Student: What is the target, and where is its site?

Tutor: It is a DUF7822 domain-containing protein from Alcanivoracaceae, possibly just one domain of it. The site centers on a strand near the C-terminus, with neighboring loops, helices and N-terminal residues.

Student: The target sequence is: MANRSYLYATDRVPARTPDQPKPLVRGLSEWGYAIPLCYRLLVSADTVICPSMIWELDDDVALAGDYDKGVKRLCEFLARIDWPEAAELVQEAEAFLNAPENRAAHIVLECAEIFDLEEAPLAQQNRDLFGSLADLDQEMERTLRHLNQVKPSAPGPLARMLNLQPANPLAPLHELGLGNWSNVLYFDFGED

The starting design, a 64-residue minibinder, is: RRYRVTVAFRKDDGSIEEIELVASDEDTFEEVLEKVRREASPGVPESLLEEIADKFVRYMAGRR

Backbone model:
Amino acid sequence: MANRSYLYATDRVPARTPDQPKPLVRGLSEWGYAIPLCYRLLVSADTVICPSMIWELDDDVALAGDYDKGVKRLCEFLARIDWPEAAELVQEAEAFLNAPENRAAHIVLECAEIFDLEEAPLAQQNRDLFGSLADLDQEMERTLRHLNQVKPSAPGPLARMLNLQPANPLAPLHELGLGNWSNVLYFDFGED
Amino acid sequence: RRYRVTVAFRKDDGSIEEIELVASDEDTFEEVLEKVRREASPGVPESLLEEIADKFVRYMAGRR
Repeated sequence: MANRSYLYATDRVPARTPDQPKPLVRGLSEWGYAIPLCYRLLVSADTVICPSMIWELDDDVALAGDYDKGVKRLCEFLARIDWPEAAELVQEAEAFLNAPENRAAHIVLECAEIFDLEEAPLAQQNRDLFGSLADLDQEMERTLRHLNQVKPSAPGPLARMLNLQPANPLAPLHELGLGNWSNVLYFDFGED
Repeated sequence: RRYRVTVAFRKDDGSIEEIELVASDEDTFEEVLEKVRREASPGVPESLLEEIADKFVRYMAGRR
């Protein structure tokens, strides 16, 4: 089973309000077994701890942030990536997140499936995630240095002749949480 | 490896549809697309069906 983190967009911060219509939920992205840096940047402005929009859980296991401020912060980070082959992934993210049909007042990060991988209480893990947002500036700087160190070089003539090339040279960019933008809300994998 | 896969997605009218299919990490995009097409309700746009299949194949590639 793939345990995922999920990004959604919505017009109201999620709350437990019985007998009110649920707000429209727009799926934005999901990621297996991790909570990517790009997701944390997106939820990092004016962030509040909130209930899940999708799952009926007693604990407040999601984070909601300001959509436009989060997108601005993400795009400022992506513009600092000095990796020419990243341009398509960056443009894809910017186009998707700025498309009028995807924009909303709030972005919501839901990680309960990731939290289920550990023994600590779900709400505690969400509070820890919330607290970790204070370290994002430092993480962005470390990430930019790492990307500059690992960006691929063209294979040499011998490597090309022997077909010795990196399997996925853009993997470090994808691992930031890029390249998986979609209105699909989730996959749930069971064994056949 | 084969999986029983449940997919939830938003339709044009804002409603959420959930479908179930059996798929393999060896299925091609076209094979997954055909499975999704068979299970989705009539009227789901082809572009959304293609998005689901593409995401599945990309996700399975990332798991390896």

Tutor: Every structure and binding outcome here is a computer prediction rather than a measurement. Each mutant is compared with the parent sequence, the best design so far.

Student: Is the binder mutant with V7Q and E51M predicted to outperform the parent sequence?

Tutor: No, it underperforms. These positions lie in the binder's first strand and second helix. Neither design has a reliable placement on the target, so contacts cannot explain the loss.

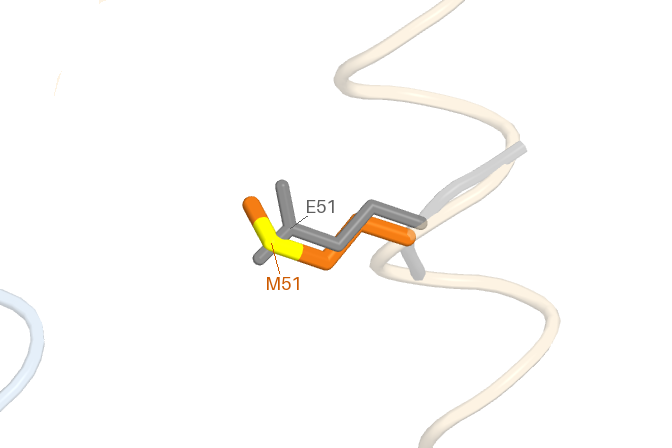
E51M, with no target residue near enough to draw; close-ups show old side chains gray, new ones orange and target residues blue. The close-ups each come from a single predicted structure, whose polar contacts are dashed; a bond that most other predictions lack is treated as absent in the text.

Student: Does A8G tend to improve or spoil binding?

Tutor: It is predicted to do neither. Removing this first-strand methyl group leaves the binding arrangement uncertain.

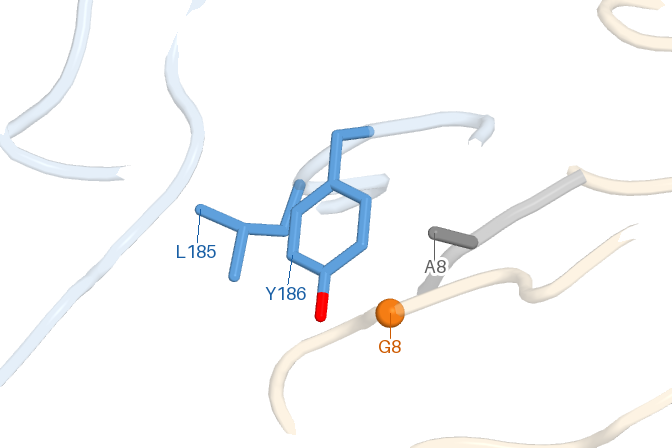
A8G with target L185 and Y186.

Student: Would V5D outcompete the parent sequence?

Tutor: No, it is expected to lose. Aspartate generally suits strands less than valine does, which may matter, but neither design docks convincingly.

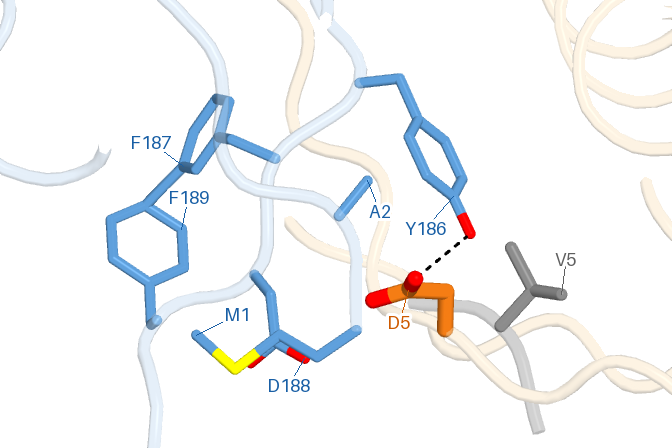
V5D with target residues including F187, D188 and F189.

Student: Imagine changing only Y59F. How would affinity compare?

Tutor: Predicted affinity is roughly unchanged. The second helix loses a hydroxyl, and the binder's placement stays unresolved.

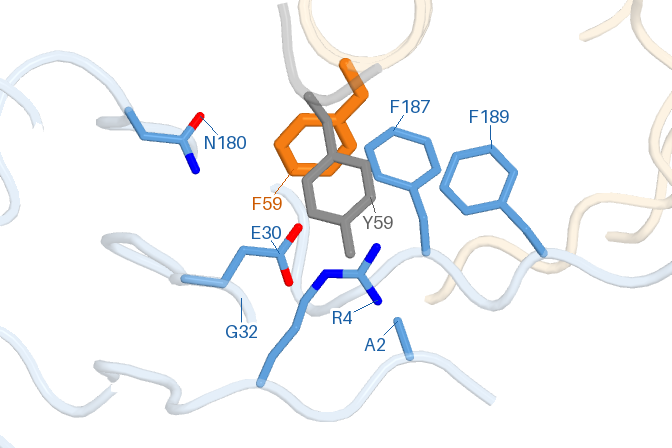
Y59F with target residues including E30, F187 and F189.

Student: Is V7L with G14F expected to keep, gain or lose binding?

Tutor: It is expected to lose binding. Both of the binder's first two strands gain bulk, but with no trustworthy contacts and two substitutions together, the cause is unclear.

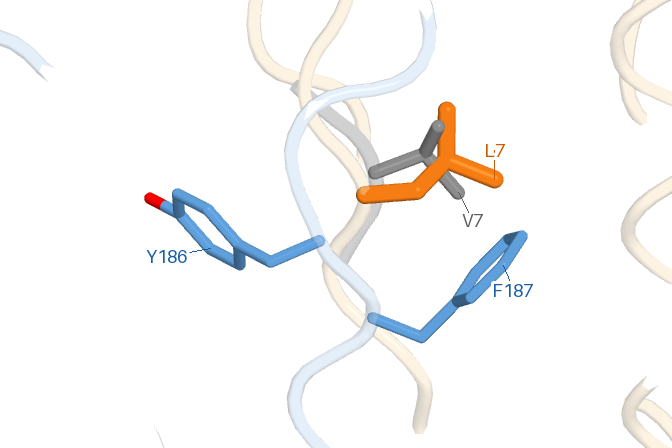
V7L in an overlay with target Y186 and F187.

Student: Is it correct that A8K outperforms the parent sequence?

Tutor: No, it underperforms in the prediction. A long, positive side chain replaces a small one, and there is still no dependable interface to inspect.

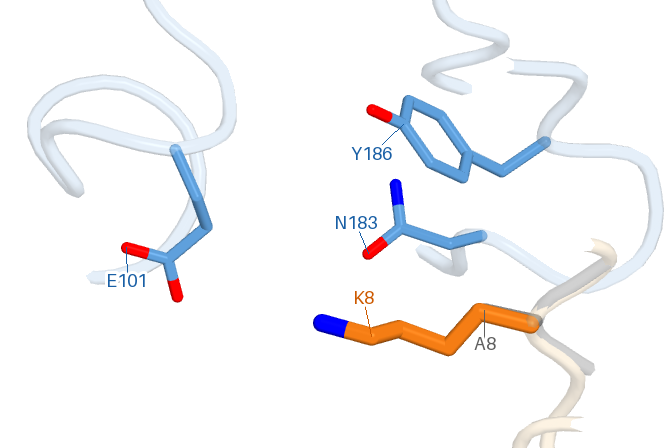
A8K in an overlay with target E101, N183 and Y186.

Student: Do V5D and A8G together improve or spoil binding?

Tutor: They are predicted to spoil it, and placement remains uncertain. Given the single mutants, V5D is the likelier cause.

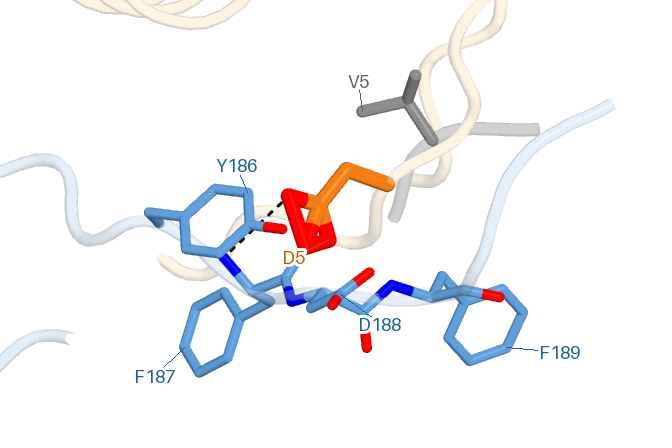
V5D in an overlay with target Y186, F187, D188 and F189.

Student: Would A8E outcompete the parent sequence?

Tutor: No, it is expected to lose, again without a settled position. Both charges fare poorly here while glycine is tolerated, hinting that size matters.

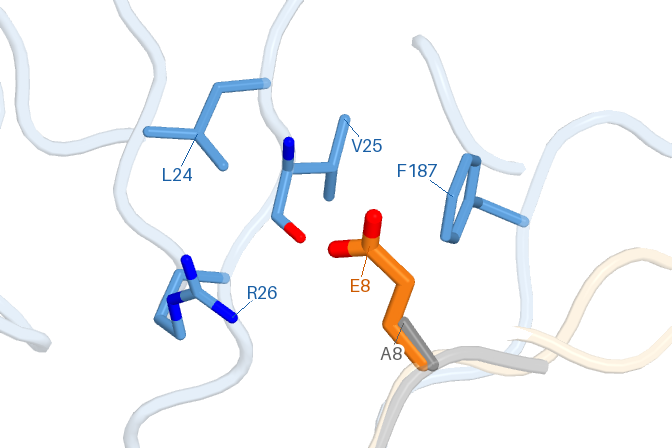
A8E in an overlay with target L24, V25, R26 and F187.

Student: Suppose the only substitution is F56L. How does affinity compare?

Tutor: Predicted affinity is higher, and the binder now docks with confidence. L56, in its second helix, rests against target F187 and F189. Leucine remains hydrophobic but is smaller, so it may fit those rings better. This mutant becomes the parent sequence.

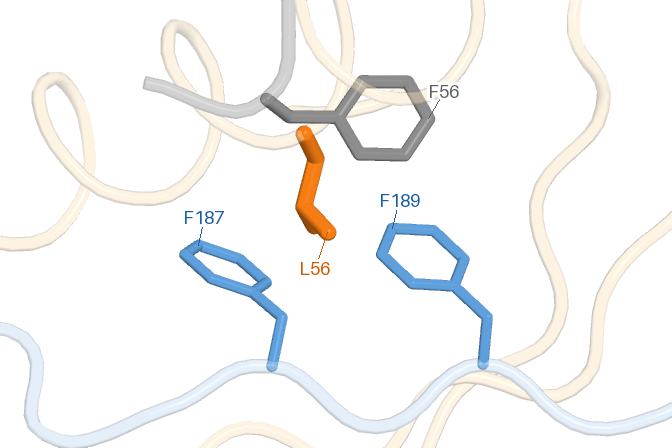
F56L with target F187 and F189.

Student: Should A8M keep, gain or lose binding?

Tutor: It is predicted to lose binding. Binder A8 nestles against target L185 and Y186 and forms backbone hydrogen bonds with them, pairing the two strands. With methionine, the docking becomes unreliable. All three larger replacements do worse, suggesting limited room.

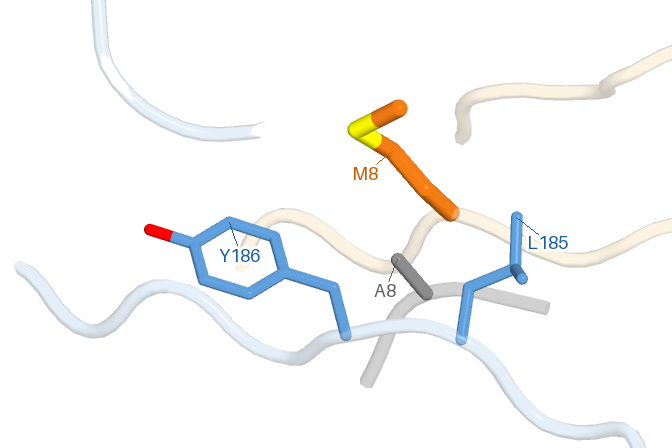
A8M with target L185 and Y186.

Student: Does R58H outperform the parent sequence?

Tutor: Yes, it is predicted to, and it is carried forward. In the second helix, arginine only grazes target N180. Histidine lies against target M1, A2 and R4, hydrogen bonding to the A2 backbone and to R4, Y6 and E113. A compact, mostly neutral ring plausibly suits this polar spot beside an arginine. Elsewhere, binder R10 gains a hydrogen bond to target N102, and binder L48 and E51 engage target N183, though E51 leaves target S182.

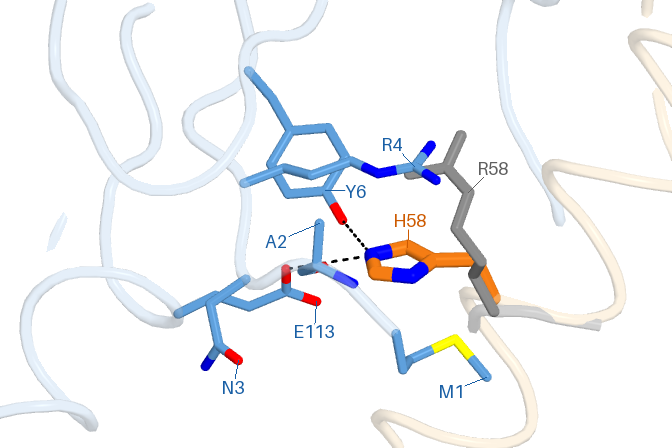
R58H in an overlay with target residues including M1, A2, R4, Y6 and E113.

Student: Does the binder's R4L improve or spoil binding?

Tutor: Neither, by prediction, so the parent sequence stays. This first-strand position loses its salt bridge to target D192 but keeps backbone hydrogen bonding with target G190. The salt bridge appears dispensable.

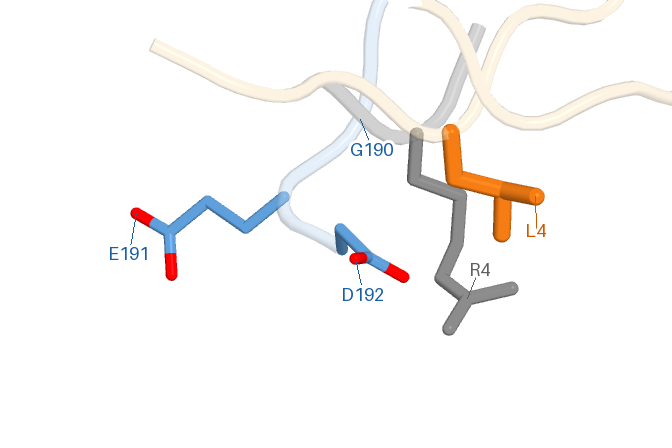
R4L with target G190, E191 and D192.

Student: Would E18F with R63I outcompete the parent sequence?

Tutor: No, it is expected to lose badly, with no credible docking left. In the parent sequence, second-strand E18 hydrogen bonds to target Y186, and second-helix R63 leans on target F189. Phenylalanine cannot make that bond and isoleucine has less reach, but either substitution could be responsible.

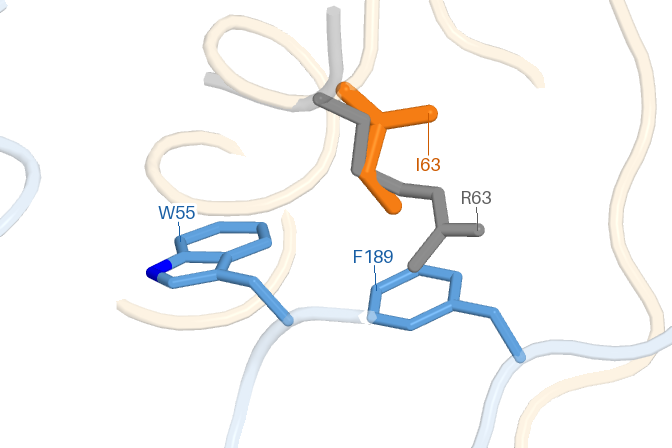
R63I in an overlay with target W55 and F189.

Student: Imagine Y59Q alone. What happens to affinity?

Tutor: The modelled affinity rises, making this the parent sequence. Glutamine retains tyrosine's packing against target F187 and F189, but gives up contact with target Y6 and a hydrogen bond to target E30. Like charges also draw close: binder D54 to target E30, and binder R63 to target K22. These contacts do not explain the gain.

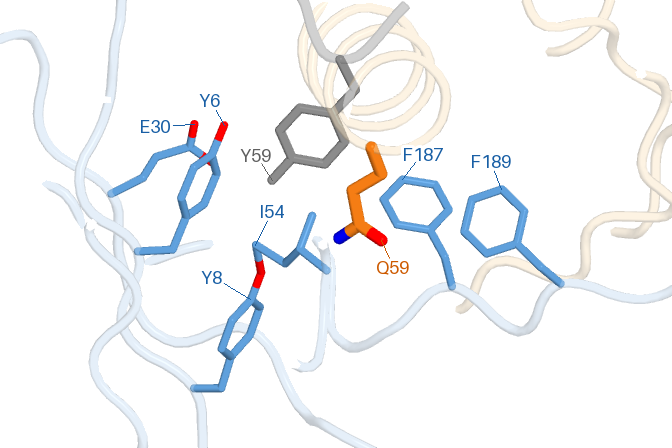
Y59Q with target residues including Y6, E30, F187 and F189.

Student: Is E51D likely to keep, gain or lose binding?

Tutor: It is predicted to lose binding. From the second helix, E51 hydrogen bonds to the backbone and side chain of target N183 and sits against N183 and V184. Aspartate, one carbon shorter, only brushes V184, so reach seems important. Binder L48, I52 and K55 also lose contacts along that loop, although binder R1 gains a salt bridge to target E56.

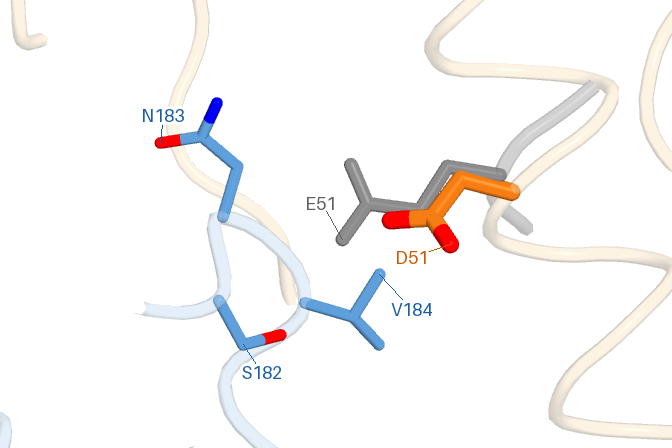
E51D with target S182, N183 and V184.

Student: Is it correct that K55F outperforms the parent sequence?

Tutor: No, its predicted binding is far worse. This second-helix lysine lies along target E30, V184 and F187, forming a salt bridge with E30 and a hydrogen bond with target S182. Phenylalanine keeps only the V184 and F187 packing, while binder V5, E51 and I52 lose packing of their own. The spot seems to need a flexible chain with a polar tip.

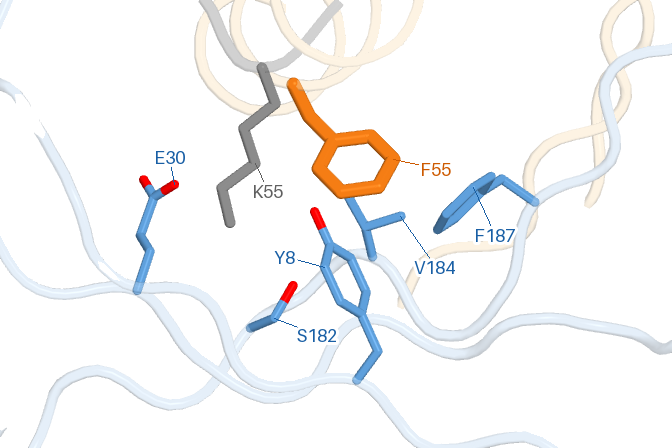
K55F with target Y8, E30, S182, V184 and F187.

Student: Does Q59E tend to improve or spoil binding?

Tutor: It is predicted to spoil it severely. Both side chains touch target F187 and F189 and have nearly the same shape, so charge is the likely cause. A carboxylate may be costly beside those rings and near target E30.

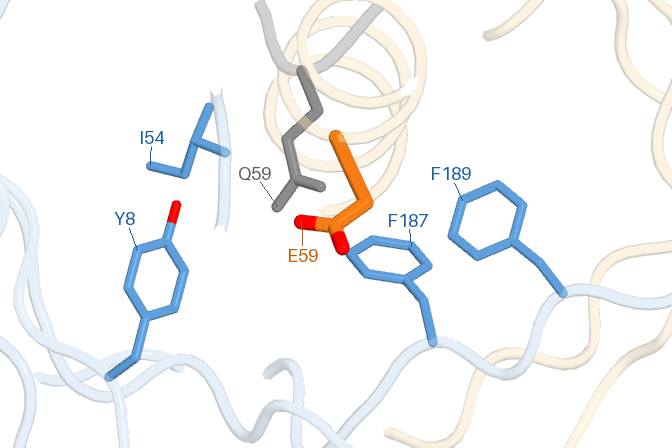
Q59E with target Y8, I54, F187 and F189.

Student: Would T6I with D54E outcompete the parent sequence?

Tutor: Yes, it is expected to, and both are kept. Binder position 6 retains its backbone pairing with target D188, and position 54, in the second helix, retains its salt bridge to target R4. Binder V57 now touches target M1, binder R63 moves away from target K22, and binder K55 loses its salt bridge to target E30. The longer glutamate also escapes the close approach to E30, which may ease repulsion, but neither substitution can be credited alone.

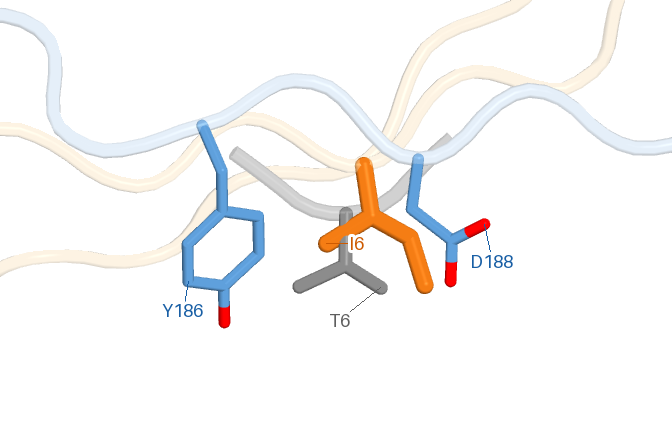
T6I with target Y186 and D188.

Student: Which design is best overall?

Tutor: That last mutant, carrying T6I, D54E, F56L, R58H and Y59Q. It has a confident interface and far better predicted binding than the start.

Its sequence is: RRYRVIVAFRKDDGSIEEIELVASDEDTFEEVLEKVRREASPGVPESLLEEIAEKLVHQMAGRR

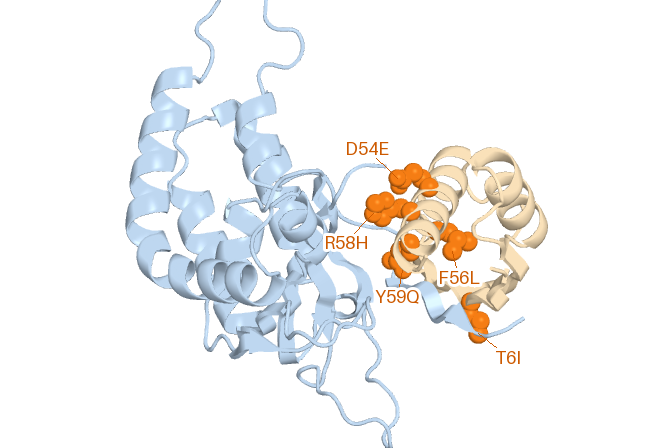
The final complex, with the target pale blue, the binder pale orange and side chains that differ from the start as orange spheres.

Student: So what does this target want from a binder?

Tutor: The predictions favor a strand that pairs with the target's backbone through binder positions 4, 6, 8 and 10, staying small at 8. They favor hydrophobic cover for target F187 and F189, supplied by binder V5, V7, L56 and M60, with leucine preferred over phenylalanine at 56.

Around that core, they favor polar binder side chains: glutamate at 51 to reach target N183, lysine at 55 beside target S182 and E30, histidine at 58 for target Y6 and E113, and neutral glutamine at 59. They argue against bulk at 8, aspartate at 5 or 51, phenylalanine at 55, glutamate at 59, and combining E18F with R63I.